# Antibody Fv variants against ribosomal protein uL18

Target, large ribosomal subunit protein uL18 from Corynebacterium kroppenstedtii: MSNDNKRLPIGKDIATRRRVARKARHFRIRKNLRGTAEIPRLVVHRTSRHMHVQVIDDTIGHTLAAASSIEPEVRAMEGDKKARGAKVGELIAERAKAKGIETVKFDRGGYKYHGRVAALADAAREGGLKF

Starting Fv, numbered sequentially along each chain: VH: EVQLVQSGAEVKKPGASVKVSCKASGYTFTSYLMHWVRQAPGQGLEWIGYINPKNGGTTYRRKFQGRVTMTADTSTSTVYMELSSLRSEDTAVYYCARASLSLYGFYYWGQGTLVTVSS VL: DVQVTQSPSSLSASVGDRVTITCRSSQSLYLKFGMNLLSWYLHKPGKAPQLLIYEASSRASGVPDRFSGSGSGTDFTLTISSLQPEDFATYYCQQLLGIPFTFGQGTKVEIK

Predicted structure:
């Protein structure tokens, strides 16, 4: 049985229709972003000062590779926040490839695809990750 | 591929200075820190410090602070380490080393430079 | 400063033996997401050190399967499952969590 059997009924008012549509979109998004060993999920975590990234096999709850701007080598290679994001992207691409991972599902972690997140993603692609 | 080539062996008297070079090739010189490590006879490996070639920024182990100076020349892709006020216990093989992004640890090493401090 | 201490200081073993070397850190080397910033090196006289293990348990490129690393936090182990003649060397752990990036005192492995 598909998860479509759990969809909320569409009522007659606009608020109910919006809630049902949003739940359906969120369900599809989560399903499409589920990482596996072959195509794991690359998820971004952003704080005010730092960027963190994991490559996750969601089927077993394992982090296959990770990188962070708090790593001493990254901290020492000073630059603005976008440069740190790019460095983290370079790191995760190389670490994932060292583990035999070439294709990932990019999870921007609820952040917009610009600024530091875009810098990270662009560097990861330049490093050879496909997404 | 990545190569780190160091200058030749040096013999110095106590109180002198020595300047060891490390020429890098096979990568973007300014994208990685350069570390220095030494090993005295009968002793283990000892981390000295690093330089960021992009901006010249340095960090030294406290015991070397005030005696060590690291510089970088981006036009020749060369890092220098100068150690002053030499003592007999500074007799060691000095290495430059660089981390790999995919391998967190010092993956690339120079061939080493023997510095002998003797009366 | 973070100190790392190796045990034993030296050992004698025969070709084919299983060898275990330990490294204990004065502070946890855990950073984030399971990353423990400890590396292992092999060093032979007249040669540069060779990286064997990074992040406590990951083998560096070109390192044979007989070398493995384990541990987390403060206690780490390098294991050579079947010692070969070329494995006669001194082994060092290094922490890379905090400056200064200190090495263990070394473990000399001698072949009987």
């Amino acid at each position: 049985m598909s998860n479509d059997n759990k969809r909320l009924p569409i009522g007659k008012d606009i608020a109910t229709r919006r809630r049902v549509a949003r739940k359906a979109r969120h369900f599809r998004i989560r399903k499409n972003l589920r990482g596996t060993a072959e195509i794991p999920r690359l998820v971004v975590h952003r704080t005010s000062r730092h960027m963190h990234v994991q490559v996750i096999d969601d089927t077993i709850g394992h982090t296959l590779a990770a990188a962070s701007s708090i790593e001493p080598e990254v901290r020492a290679m000073e630059g603005d926040k976008k440069a740190r994001g790019a460095k983290v992207g370079e790191l995760i691409a190389e670490r994932a490839k060292a583990k035999g991972i070439e294709t990932v599902k990019f999870d921007r972690g609820g952040y917009k695809y610009h600024g530091r997140v875009a810098a990270l993603a662009d560097a990861a692609r330049e490093g050879g990750l496909k997404f | 591929e990545v190569q780190l080539v160091q200058s030749g062996a040096e013999v110095k008297k106590p109180g002198a200075s020595v300047k060891v070079s490390c020429k890098a090739s096979g990568y973007t010189f300014t994208s990685y820190l350069m570390h220095w490590v030494r090993q005295a006879p009968g002793q283990g490996l000892e981390w000295i410090g690093y330089i960021n070639p992009k901006n010249g920024g340095t960090t030294y182990r406290r015991k070397f602070q005030g005696r060590v100076t690291m510089t970088a020349d981006t036009s020749t892709s060369t890092v220098y380490m100068e150690l002053s006020s030499l003592r007999s216990e500074d007799t060691a093989v000095y290495y430059c080393a660089r981390a790999s992004l995919s391998l967190y640890g010092f993956y690339y090493w120079g061939q080493g430079t023997l510095v002998t401090v003797s009366s | 400063d973070v100190q790392v201490t190796q045990s034993p200081s030296s050992l004698s073993a025969s070709v084919g033996d299983r060898v275990t070397i330990t490294c204990r850190s004065s502070q946890s080397l855990y950073l984030k997401f399971g990353m423990n910033l400890l590396s292992w090196y092999l060093h032979k006289p007249g040669k540069a050190p060779q990286l064997l293990i990074y992040e406590a348990s990951s083998r560096a490129s070109g390192v044979p399967d007989r070398f493995s690393g384990s541990g987390s936090g403060t206690d780490f182990t390098l294991t050579i499952s079947s010692l070969q003649p070329e494995d006669f060397a001194t082994y060092y752990c290094q922490q890379l969590l905090g400056i200064p990036f200190t090495f263990g005192q070394g473990t000399k492995v001698e072949i009987k």

All structures and effects on binding were predicted computationally, not measured.

## VH L33R

VH L33, in CDR-H1, packed against target E73, A76 and M77. All told, the L33R variant was predicted to bind more weakly than its parent, the starting Fv. Arginine only grazed those residues, and the hydrogen bonds from VH H35 to target E73 and from VH N52 to the target A76 backbone disappeared. Despite the nearby glutamate, a long, charged side chain probably fitted this partly nonpolar patch poorly.

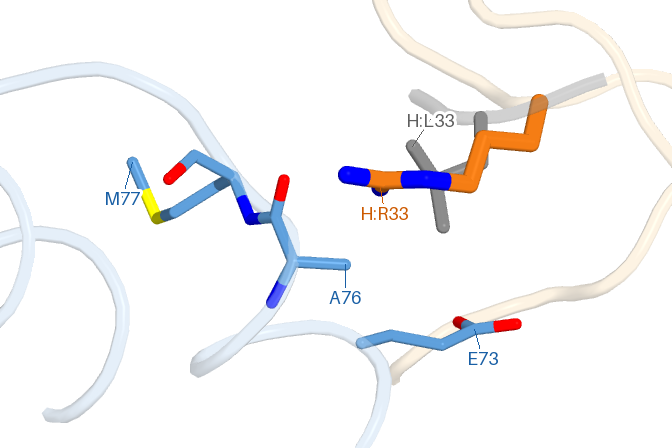
VH L33R beside target E73, A76 and M77, with the old side chain gray, the new one orange and target residues blue. The close-ups each come from a single predicted structure, whose polar contacts are dashed; the description keeps to bonds found in a majority of the models.

## VH L33Y/Y104I and VL K32T/M35H

VH L33 contacted target E73, A76 and M77, while VH Y104, VL K32 and VL M35 met target E71, H52 and A66, respectively. In our computational screen, these changes were predicted to weaken binding greatly. The complex could not be modelled reliably, leaving the cause unresolved.

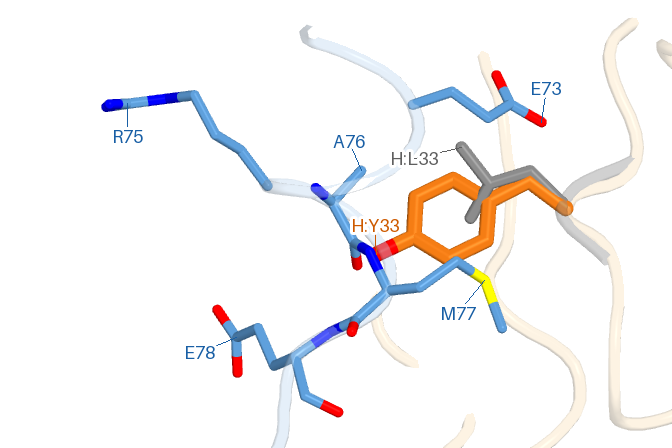
VH L33Y, laid onto the parent's pose, beside target E73, A76 and M77.

## VL F33R

VL F33, in CDR-L1, lay against target strand residues H52, Q54 and A66. Per the model, binding after F33R fell far below the parent's. No dependable binding geometry emerged, but a flexible cation plausibly could not replace the ring's flat packing surface.

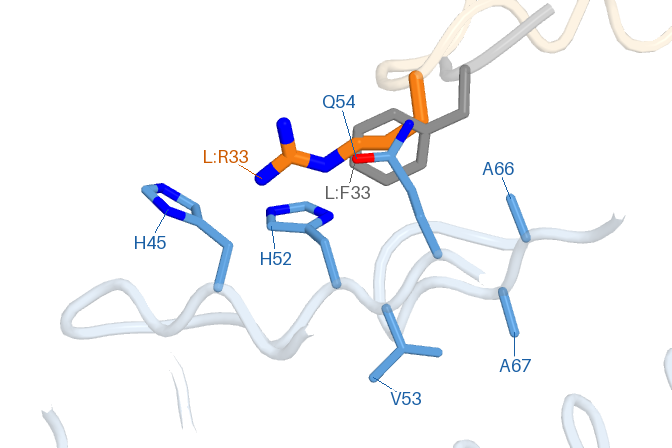
VL F33R near target H45, H52, Q54 and A66.

## VH T30M/L101W and VL L31I/L96I

VH L101 rested on target L91 and E94, and VL L31 on target I70 and E71. VH T30 and VL L96 only brushed target M77 and P72, respectively. All told, this design was expected to bind much more weakly. Its placement on the target was uncertain, and no single change could be blamed.

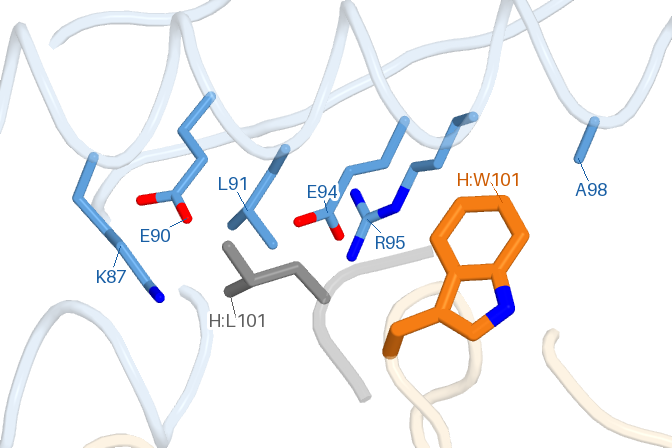
VH L101W beside target E90, L91, E94 and R95.

## VH A99L

VH A99, in CDR-H3, scarcely reached target E73. In our screen, A99L was predicted to strengthen binding, and this design became the parent. Leucine packed against target E73, and VH L101 gained contact with target E73 and M77, although VH N52 lost its hydrogen bond to the target A76 backbone. The larger side chain probably filled space that alanine had left empty.

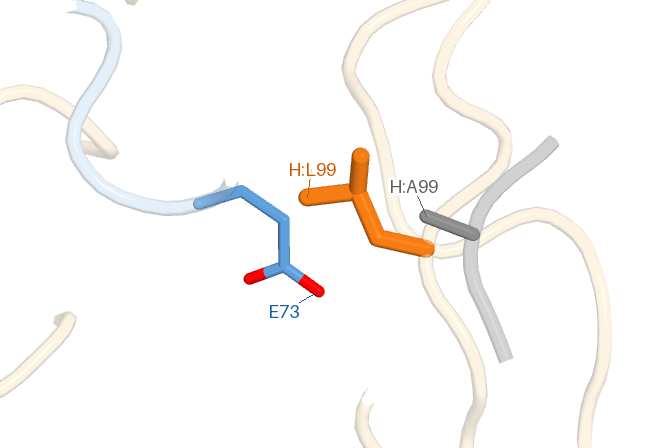
VH A99L beside target E73.

## VH S31A/Y32H/S102A and VL G98E

VH S31 made a backbone hydrogen bond to target K87. The other contacts were marginal: VH Y32 with target M77, E90 and E94, VH S102 with target E94 and R95, and VL G98 with target P72. Per the model, binding moved upward, and all four changes were carried forward.

VH A102 now packed against target E94, whereas VH A31 and H32 only skimmed target M77, and VL E98 remained peripheral. Closer packing by alanine may have helped, but it was not tested alone.

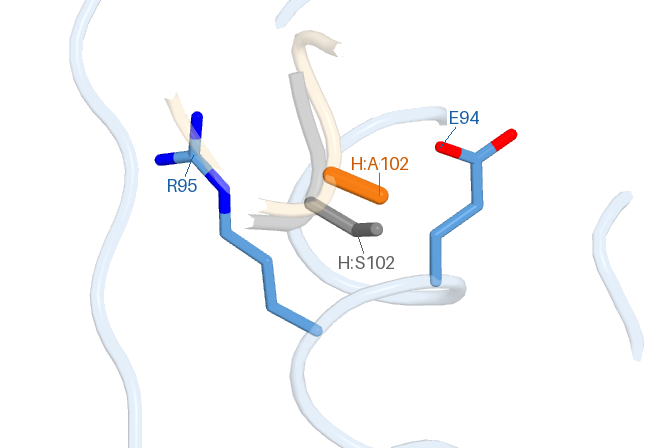
VH S102A beside target E94 and R95.

## VH L103Y

VH L103, in CDR-H3, had no persistent target contact. All told, the L103Y variant was predicted to bind more strongly and became the parent. Tyrosine itself only grazed target A98. However, VH L101 shifted from target E73 and M77 to E90 and E94, and VL S58 gained a hydrogen bond to target K99. The benefit may therefore have been indirect, through reseating of the loops against this helix.

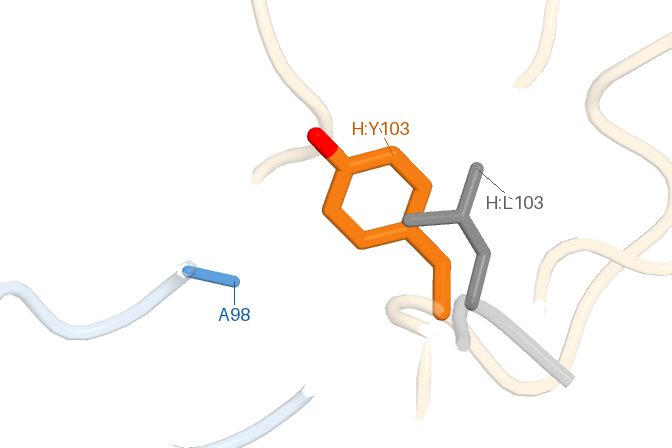
VH L103Y near target A98.

## VH A31W/N55K/L99Y and VL M35Q

VH A31 lightly touched target M77 and K87, and VH N55 hydrogen-bonded to target E78. VH L99 packed against target E73, and VL M35 against target A66 and E71. Our screen predicted that the combination would weaken binding sharply.

VH W31 remained marginal, VH K55 met target E78 without the hydrogen bond, and VL Q35 kept only target A66. VH Y99 still contacted target E73, but VH L33 lost target M77. Crowding by the larger residues was one possible cause.

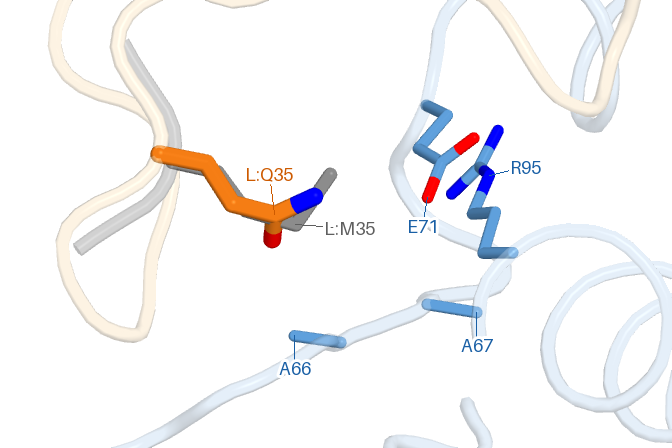
VL M35Q near target A66, A67, E71 and R95.

## VH A31S/L99G and VL S58N/L96S

VH L99 lay against target E73, and VL S58 hydrogen-bonded to target K99. VH A31 brushed target M77 and K87, as VL L96 did target P72. Per the model, binding dropped steeply relative to the parent. VH S31 regained its backbone hydrogen bond to target K87, but glycine made no stable contact and VL N58 lost the bond to target K99. An empty space at VH 99 would fit the earlier preference for leucine over alanine, although the changes were not separated.

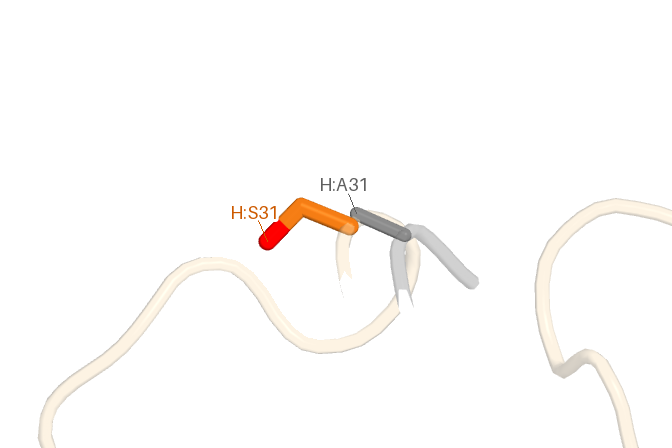
VH A31S, with no target residue close enough to be drawn.

## VL L96D

VL L96, in CDR-L3, made only glancing contact with target P72. All told, the L96D variant was expected to bind more weakly. Aspartate was equally peripheral, yet VL L31 lost target E71 and VH Y104 lost target E73. The carboxylate may have disturbed loop packing or been disfavored near this acidic stretch.

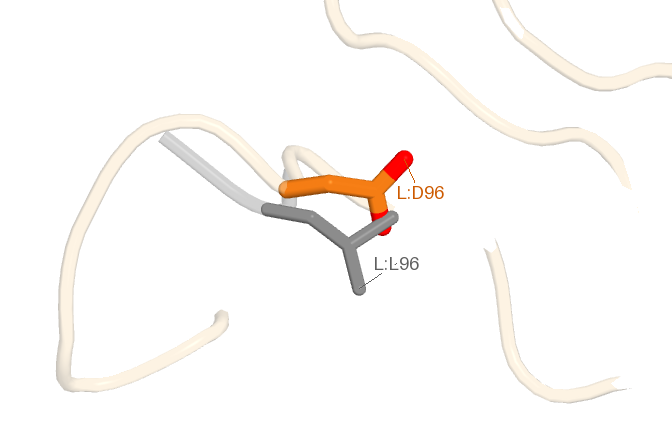
VL L96D, with no target residue near enough to be shown.

## VH L101Y

VH L101 packed against target E90, L91 and E94 and made a backbone hydrogen bond to target R95. In our screen, L101Y was predicted to leave binding essentially unchanged. Tyrosine kept these contacts and added packing and a hydrogen bond with target K87. Meanwhile, VH Y104 lost target E73 and VL M35 lost target E71, so gains and losses may have cancelled. The parent retained leucine.

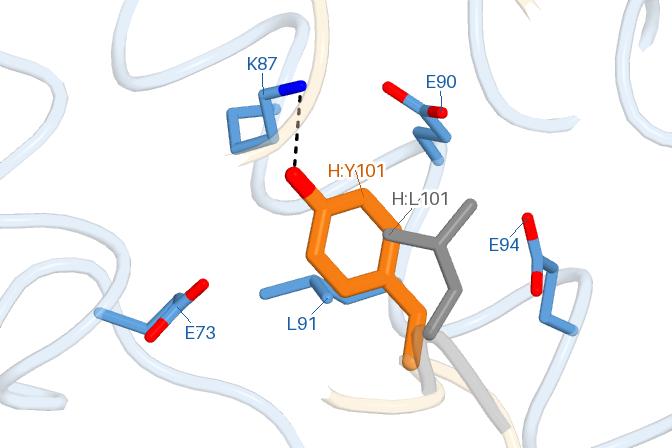
VH L101Y beside target K87, E90, L91 and E94.

## VH N52M/L101N/Y104W and VL F33Y

VH N52 skimmed target A76 and M77, and VH L101 lay along the target helix around L91. VH Y104 contacted target E71 and E73, while VL F33 covered target H45, H52, Q54 and A66. Modelled binding moved far downward.

VL Y33 preserved the ring's contacts, VH M52 packed against target M77, and VH N101 hydrogen-bonded to target E90 and E94. However, VH W104 kept only target E71, VH H35 lost its bond to target E73, and VH A102 lost target E94. The new polar contacts apparently did not compensate, though no individual change was shown to be responsible.

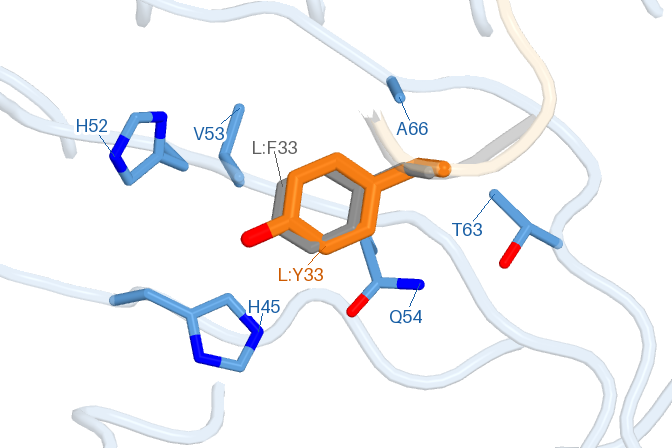
VL F33Y beside target H45, H52, Q54 and A66.

## VH Y104H

VH Y104 packed against target E71 and E73 and hydrogen-bonded to the latter's backbone. All told, the Y104H variant was predicted to bind about as well as the parent, which was retained. Histidine kept target E71 and exchanged E73 for R95. This suggested that the tyrosine's hydrogen bond was dispensable, and that its loss alone did not explain the declines in other designs.

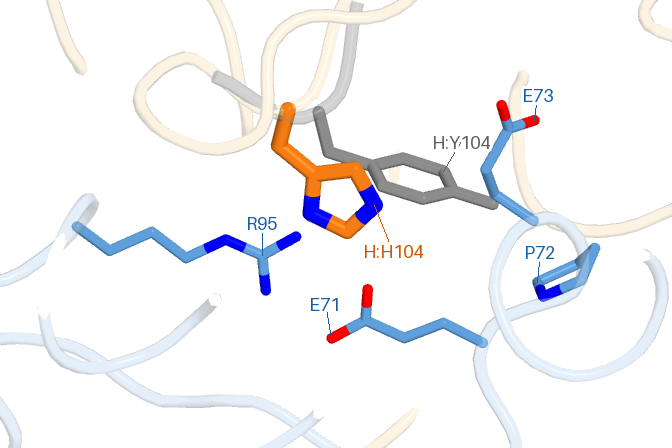
VH Y104H beside target E71, E73 and R95.

## VH L99S/Y103L and VL S58T/L96D

VH L99 contacted target E73, and VL S58 hydrogen-bonded to target K99. VH Y103 and VL L96 grazed target A98 and P72, respectively. In our screen, these changes were predicted to weaken binding greatly. VH S99 formed a hydrogen bond to target E73, but VL T58 lost the bond to target K99 and VH L101 lost target E90. The design removed two favorable changes and included the unfavorable VL L96D, so several effects probably combined.

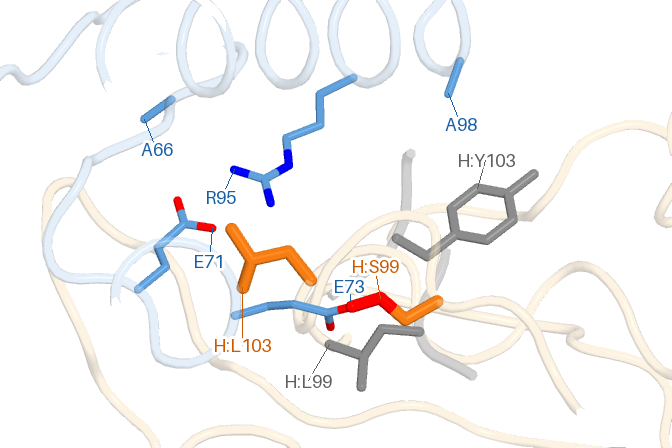
VH L99S/Y103L with target E71, E73, R95 and A98.

## VL F33N

VL F33 spanned target H45, H52, Q54 and A66. Per the model, binding after F33N fell below the parent's. Asparagine contacted target S68 instead, and neighboring VL K32 lost target H52. Together with F33R, this suggested that the strand surface favored an aromatic ring over a small polar or charged side chain.

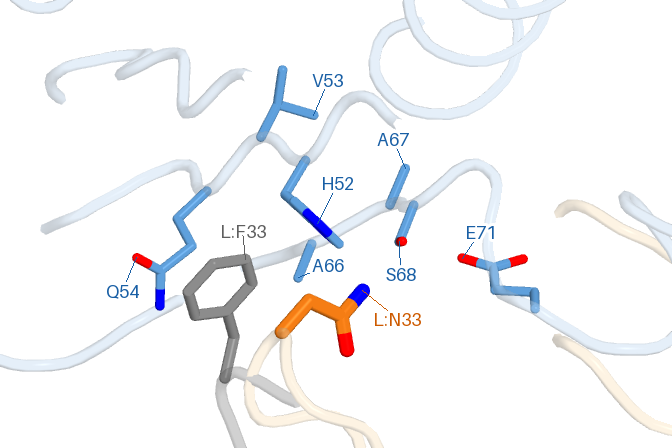
VL F33N near target H52, Q54, A66 and S68.

## VL L31Y

VL L31, in CDR-L1, sat against target loop residues I70 and E71. All told, the L31Y variant was predicted to bind far more weakly. Tyrosine hydrogen-bonded to target E71 and the target S68 backbone but no longer packed against target I70, and VL M35 lost target E71. The fit of leucine probably mattered more than the added hydrogen bonds.

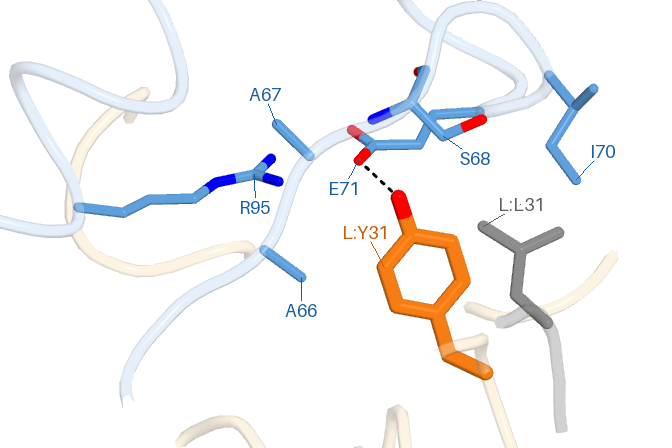
VL L31Y beside target S68, I70 and E71.

## VH S31A/Y32H/A99L/S102A/L103Y and VL G98E

The best design overall carried these six changes. It was predicted to bind far more strongly than the starting Fv, with a confidently modelled interface.

Final Fv: VH: EVQLVQSGAEVKKPGASVKVSCKASGYTFTAHLMHWVRQAPGQGLEWIGYINPKNGGTTYRRKFQGRVTMTADTSTSTVYMELSSLRSEDTAVYYCARLSLAYYGFYYWGQGTLVTVSS VL: DVQVTQSPSSLSASVGDRVTITCRSSQSLYLKFGMNLLSWYLHKPGKAPQLLIYEASSRASGVPDRFSGSGSGTDFTLTISSLQPEDFATYYCQQLLEIPFTFGQGTKVEIK

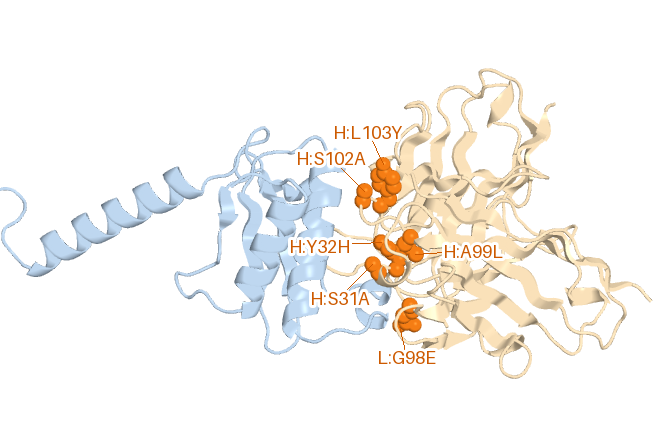
The final complex, with the target pale blue, the binder pale orange and side chains that differ from the start as orange spheres.

The predictions favored medium-sized nonpolar side chains along target I70 to M77, with leucines at VH 33, VH 99 and VL 31. VH Y50 and VL F101 added aromatic packing there, while VH H35 and N55 hydrogen-bonded to target E73 and E78. On the target strands, an aromatic ring at VL 33 was preferred, flanked by VL K32 and M35. Along the target helix from K87 to K99, leucine or tyrosine served at VH 101, alongside VH A102, VH Y103 and the hydrogen-bonding VL S58. VH 104 accepted tyrosine or histidine.

The predictions disfavored arginine at VH 33, arginine or asparagine at VL 33, tyrosine at VL 31 and aspartate at VL 96. More generally, they favored preserving close packing over trading it for charge or extra hydrogen bonds.